# Fitting a nanobody to a Cro/C1-type helix-turn-helix domain

This site poses a mixed chemical problem: its helices and loops put basic and acidic side chains right beside greasy ones. A binder has to cover the nonpolar patches without stranding a charge away from water. The target was a Cro/C1-type HTH DNA-binding domain-containing protein from Eubacteriales, and the binder was a nanobody.

Target sequence: MSRTSEYKKEHDTKNIFYVKKYGKMHVCLAEIIERKHMTRNALARATDTRFEVVKKWYDDSITSIDLDVLARFCYVLDCKPEDLIKYQIEES

Starting nanobody: QVQLQESGGGLVQAGGSLRLSCAASGNISSIRSRGWYRQAPGKEREFVAAILAVDLTNYADSVKGRFTISRDNAKNTVYLQMNSLKPEDTAVYYCASGLPKYWGQGTQVTVSS

All structures and binding effects here were computed, not observed. Numbering runs sequentially along each chain, without an antibody scheme. Every swap was made in the nanobody, on the best design so far, called the parent.

## 1. Arg32 to Asn, Ser33 to Asn

This variant was predicted to bind worse than the starting nanobody. In CDR1, Arg32 had formed a salt bridge with the target's Asp78 and hydrogen-bonded to its backbone at Cys74 and Tyr75. Ser33 had hydrogen-bonded to the target's Lys36 and Asp78. The variant could not be placed reliably. Asparagine lacks arginine's reach and charge, though either swap could have been responsible.

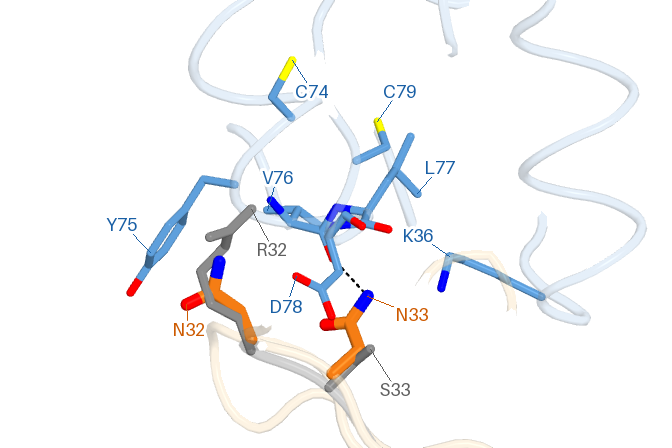
Arg32 to Asn and Ser33 to Asn near the target's Lys36, Tyr75 and Asp78, with old side chains gray, new ones orange and target residues blue. In every panel, a dashed line is a polar contact in that particular model; the text follows the consensus of the predictions, so the two can differ.

## 2. Lys101 to Arg

Per the model, this swap probably left affinity unchanged, so it was not kept. Lys101 in CDR3 had no stable partner, whereas arginine formed a salt bridge with the target's Asp83. Exposed ion pairs often barely repay the cost of displacing water, which may have applied here.

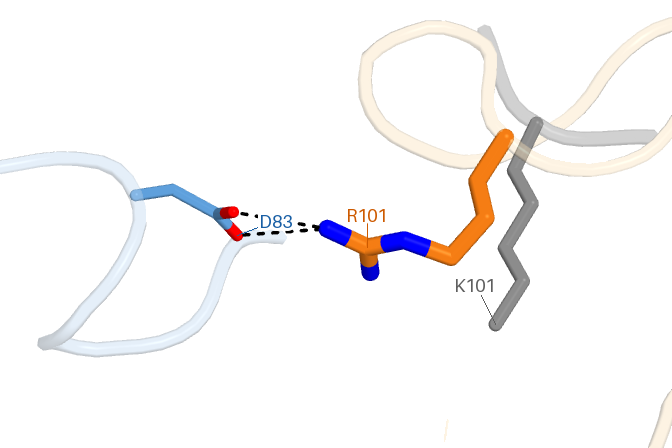
Lys101 to Arg beside the target's Asp83.

## 3. Ser33 to Trp

This design was probably indistinguishable from the parent in predicted affinity and was set aside. Tryptophan lay against the target's Lys36 and hydrogen-bonded to its backbone, but gave up serine's side-chain bond to Asp78. The neighboring Arg32 also lost its bond to the target's Cys74, so gains and losses may have cancelled.

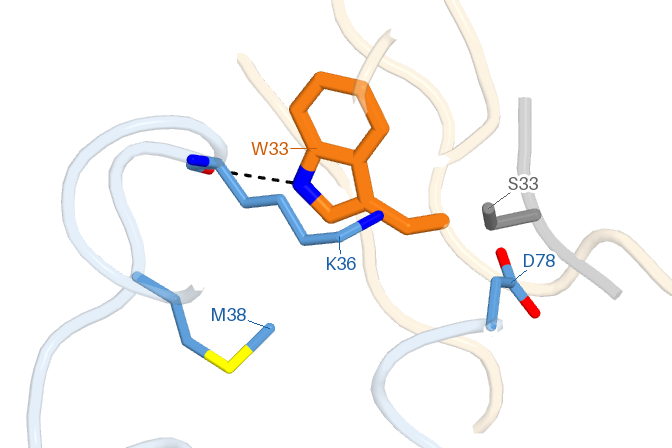
Ser33 to Trp with the target's Lys36, Met38 and Asp78.

## 4. Pro100 to Glu, Lys101 to Arg

The pair was predicted to bind better and became the parent. Pro100 in CDR3 had only grazed the target's Arg35; glutamate rested against it and formed a salt bridge. Arg101 again paired with the target's Asp83. Since Arg101 alone had been neutral, Glu100 likely supplied the gain, alone or together with it.

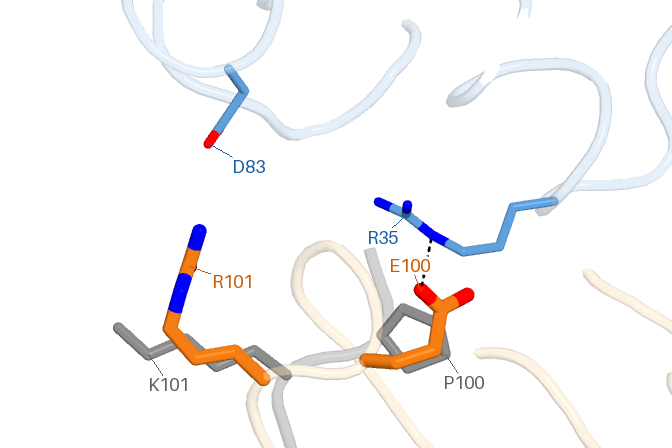
Pro100 to Glu and Lys101 to Arg with the target's Arg35 and Asp83.

## 5. Arg32 to Ile

The model put affinity far below the parent's, and no dependable binding geometry emerged. Isoleucine can neither pair with the target's Asp78 nor donate side-chain hydrogen bonds to the backbone at Cys74 and Tyr75. This single swap pointed to Arg32 as an anchor.

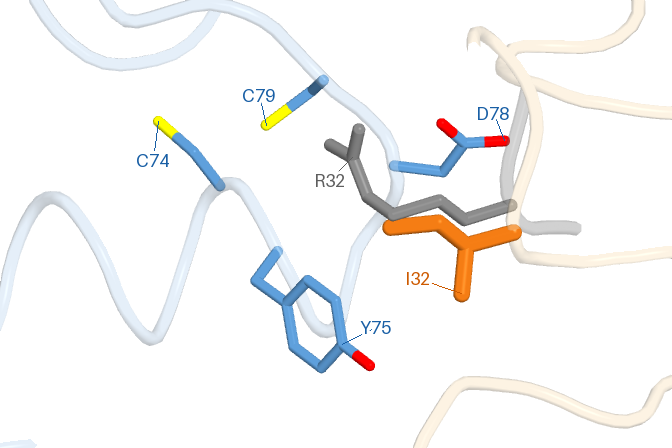
Arg32 to Ile near the target's Cys74, Tyr75 and Asp78.

## 6. Ser33 to Glu, Asn58 to Thr

This design came out probably tighter than the parent in the model, and both swaps were carried forward. Glu33 traded serine's side-chain bond to the target's Asp78 for a salt bridge with Lys36, despite sitting near Asp78's like charge. In CDR2, Thr58 kept asparagine's contacts with the target's His37 and Met38 and added a hydrogen bond to the Lys36 backbone. Framework Tyr37 also bonded to that lysine. Engaging it more fully may have helped, but neither swap was tested alone.

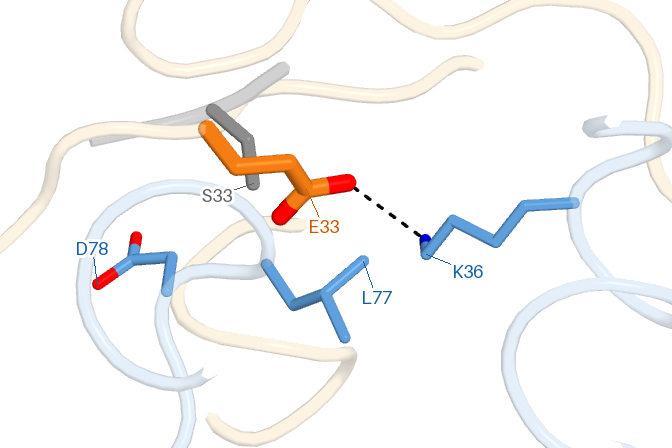
Ser33 to Glu with the target's Lys36, Leu77 and Asp78.

## 7. Val54 to Ile, Leu99 to Arg

The variant was predicted to bind far worse and had no trustworthy placement. Val54 in CDR2 had touched the target's Ala46, while Leu99 in CDR3 had nestled against its Ile32, Cys79 and Asp83. Arginine plausibly suited that partly greasy spot poorly, though the larger Ile54 may also have contributed.

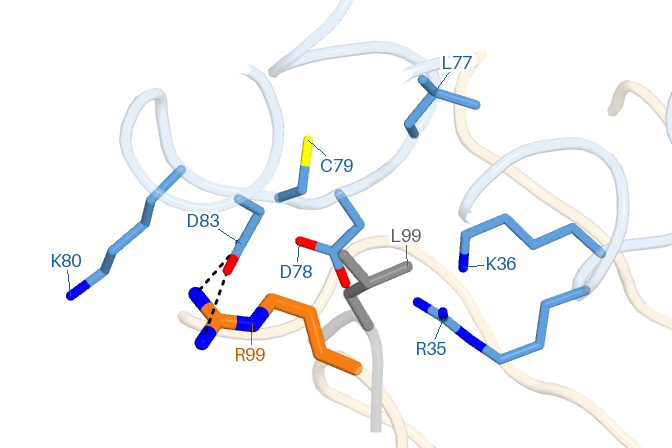
Leu99 to Arg near the target's Lys36, Cys79 and Asp83.

## 8. Ile31 to Ser

Per the model, this swap probably lowered affinity. Both residues merely brushed the target's Asp78, so direct contacts did not explain it. Arg32 lost its bond to the target's Cys74, hinting that Ile31 helped hold CDR1 in shape.

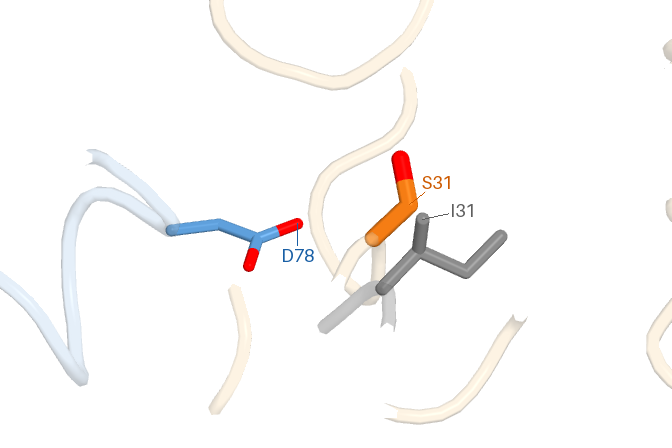
Ile31 to Ser beside the target's Asp78.

## 9. Leu52 to Ile, Tyr59 to Asn

This CDR2 pair was predicted to be looser than the parent. Leu52 had touched the target's Met38 and Leu77; isoleucine kept Met38 but exchanged Leu77 for Val76. Position 59 only skimmed the target's His37 either way. Branching nearer the backbone may have spoiled the fit at 52, but the swaps were not separated.

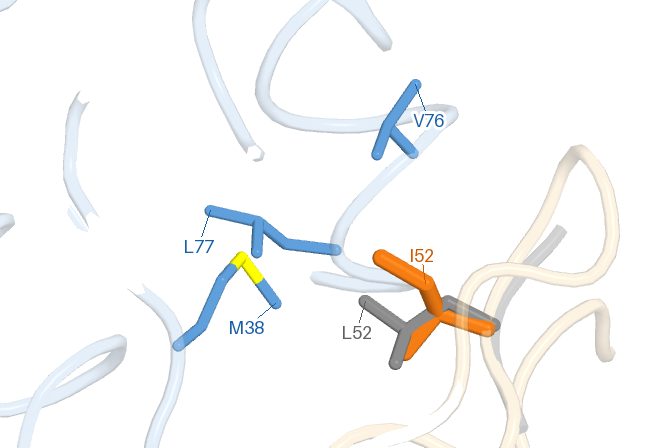
Leu52 to Ile among the target's Met38, Val76 and Leu77.

## 10. Leu52 to Gly, Leu99 to Ser

This variant was expected to bind far worse, and its position on the target was uncertain. One leucine had covered the target's Met38 and Leu77, the other its Ile32 and Cys79. Glycine and serine offer little nonpolar surface, so both patches were presumably left uncovered.

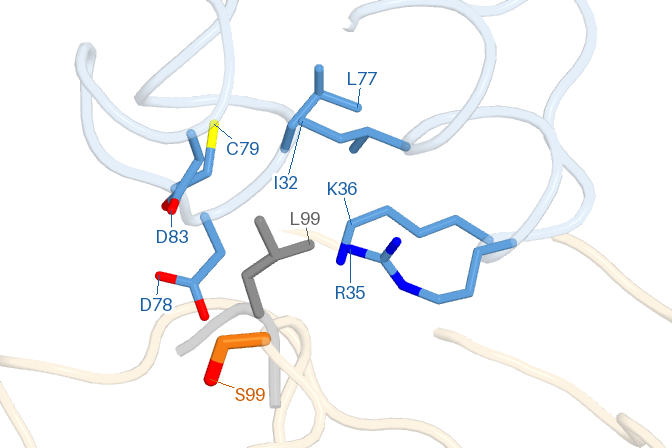
Leu99 to Ser near the target's Ile32, Cys79 and Asp83.

## 11. Leu99 to Ser, Glu100 to Trp

Modelled affinity fell sharply, with no convincing complex. Serine removed the leucine's bulk beside the target's Ile32, and tryptophan removed the charge that had paired with its Arg35 and Lys36. Either loss could have undermined CDR3.

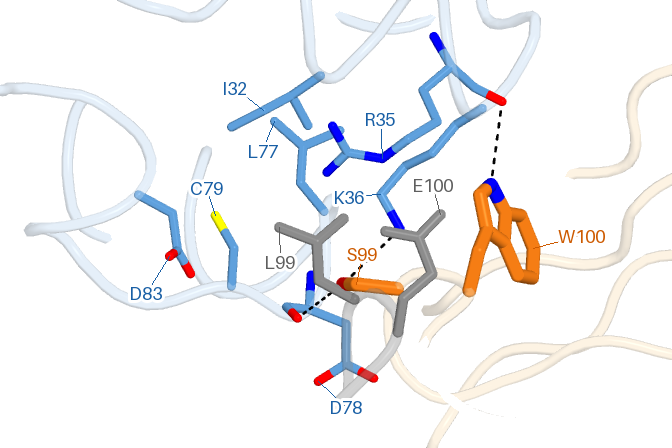
Leu99 to Ser and Glu100 to Trp near the target's Ile32, Arg35 and Lys36.

## 12. Ala53 to Asn, Leu99 to Gly

The prediction was far looser binding than the parent's, again without a reliable placement. Ala53 in CDR2 had sat against the target's Tyr75 and Val76, where a larger polar group might fit badly. Glycine also stripped away the side chain facing the target's Ile32 and Cys79, so the cause stayed ambiguous.

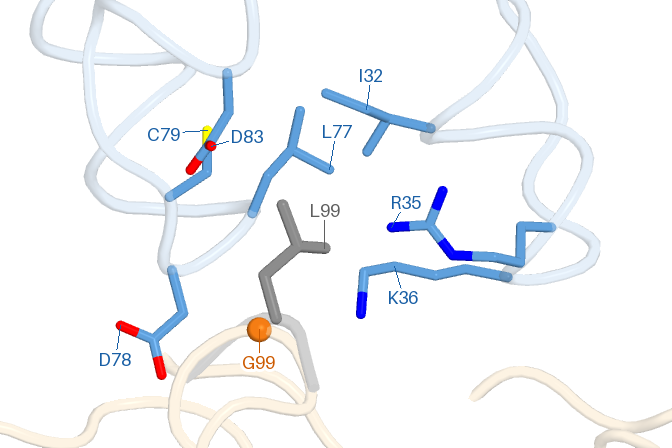
Leu99 to Gly near the target's Ile32, Cys79 and Asp83.

## 13. Arg32 to Val, Leu99 to Ile

The variant was predicted to bind far worse. Ile99 touched the same target residues as leucine had. Val32 stayed against the target's Tyr75 and Asp78, but lost the salt bridge and the hydrogen bonds to the Cys74 and Tyr75 backbone. That echoed design 5, although a cost from Ile99 could not be excluded.

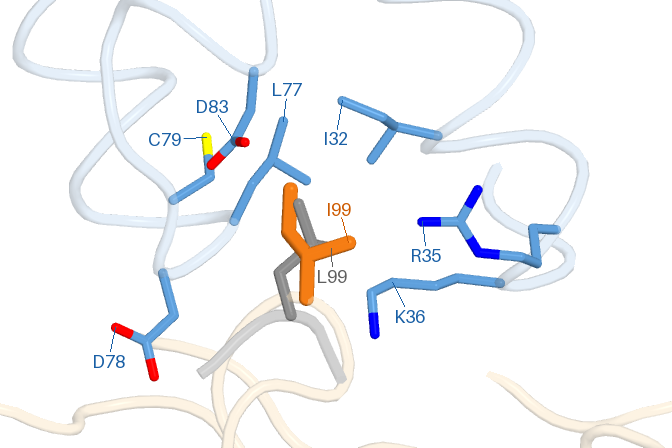
Leu99 to Ile with the target's Ile32, Cys79 and Asp83.

## 14. Leu99 to Val

Per the model, this swap probably reduced affinity. Valine still reached the target's Cys79 but lost Ile32 and Asp83, and the nanobody's Tyr37 lost its bond to the target's Lys36. Being hydrophobic was apparently not enough; leucine's length seemed to matter too.

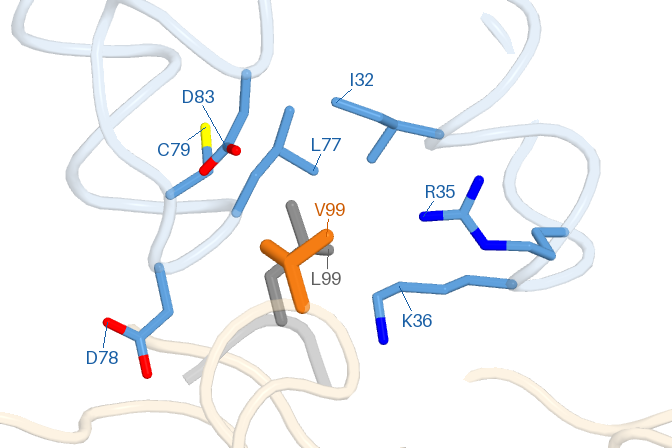
Leu99 to Val with the target's Ile32, Cys79 and Asp83.

## 15. Thr58 to Asp, Tyr59 to Thr

This pair came out far looser than the parent in the model, which could not settle on a placement. Thr58 had hydrogen-bonded to the target's Lys36 backbone and leaned on His37 and Met38, while Tyr59 had little contact. Aspartate lacks threonine's hydroxyl and methyl, a plausible cause, though Tyr59 may have supported the fold.

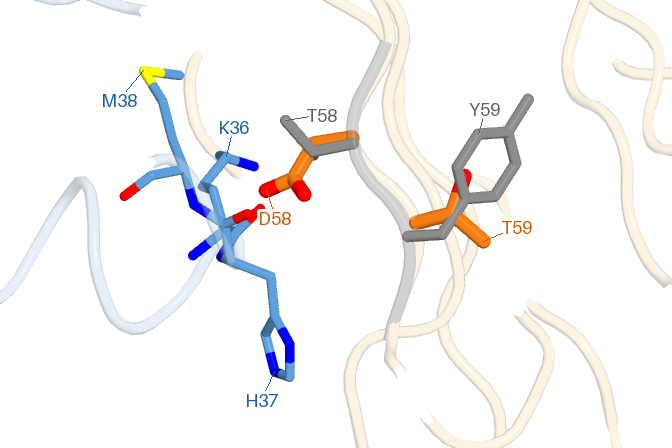
Thr58 to Asp and Tyr59 to Thr, laid onto the parent's pose, near the target's Lys36, His37 and Met38.

## 16. Leu52 to Tyr

The variant was predicted to bind far better and became the parent. Tyrosine kept leucine's contact with the target's Met38 and exchanged Leu77 for Lys36. A broad ring can lie along the flexible carbon chains of methionine and lysine, which may explain the gain. Elsewhere, Leu99 gained a backbone-to-backbone hydrogen bond with the target's Asp78, while Glu100 lost its salt bridge to Lys36.

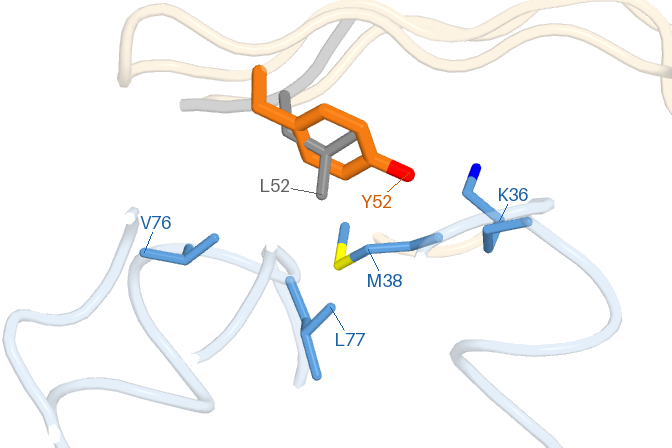
Leu52 to Tyr among the target's Lys36, Met38, Val76 and Leu77.

## 17. Ser30 to Leu, Tyr52 to Pro

Computed affinity dropped steeply. Position 30 in CDR1 hardly met the target's Asp78 before or after. Proline touched the target's Val76 but abandoned Lys36 and Met38, making the lost ring the likelier cause, though it was not isolated.

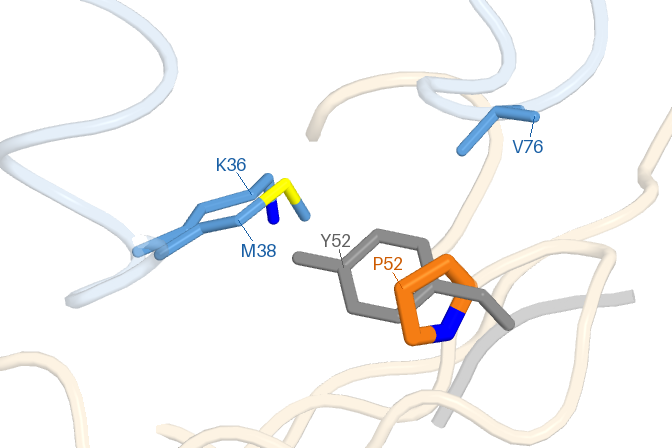
Tyr52 to Pro with the target's Lys36, Met38 and Val76.

## 18. Ile31 to Phe, Leu56 to Trp

This design was predicted to be far looser than the parent. Phe31, like isoleucine, scarcely reached the target's Asp78. Trp56 in CDR2 kept leucine's contact with the target's Met38 and added Ala42. However, Thr58 slipped off Met38, and Gly98 lost its backbone bond to the target's Asp78. Extra bulk at either position may have shifted the interface.

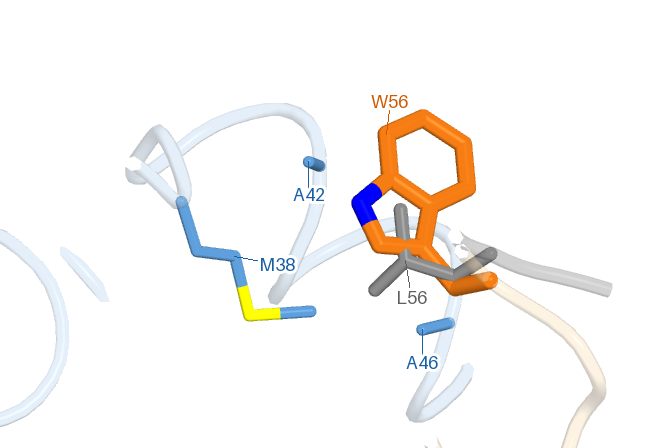
Leu56 to Trp with the target's Met38, Ala42 and Ala46.

## What this target wants

The best design overall was design 16, carrying Glu33, Tyr52, Thr58, Glu100 and Arg101. It had a confidently modelled interface and was predicted to bind far better than the start.

Final nanobody: QVQLQESGGGLVQAGGSLRLSCAASGNISSIRERGWYRQAPGKEREFVAAIYAVDLTTYADSVKGRFTISRDNAKNTVYLQMNSLKPEDTAVYYCASGLERYWGQGTQVTVSS

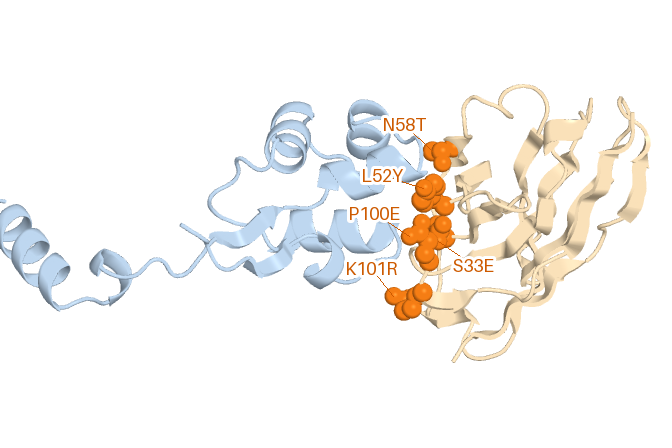
The final complex, with the target pale blue, the nanobody pale orange and side chains changed from the start as orange spheres.

The predictions favored arginine at nanobody position 32, pairing with the target's Asp78 and bonding to the nearby backbone. They also favored tyrosine at 52 across the target's Lys36 and Met38, and leucine at 99 against its Ile32 and Cys79. Single swaps supported each of these.

Around that core, they favored glutamates at 33 and 100, facing the target's Lys36 and Arg35, and threonine at 58 beside its His37 and Met38, though these arrived in pairs. Arg101 looked optional: it was neutral alone and ended up near the like charge of the target's Lys80.

The predictions argued against replacing Arg32 with a short, uncharged side chain, shrinking positions 52 or 99, or assuming that Ile31 was free to change because it made so little contact.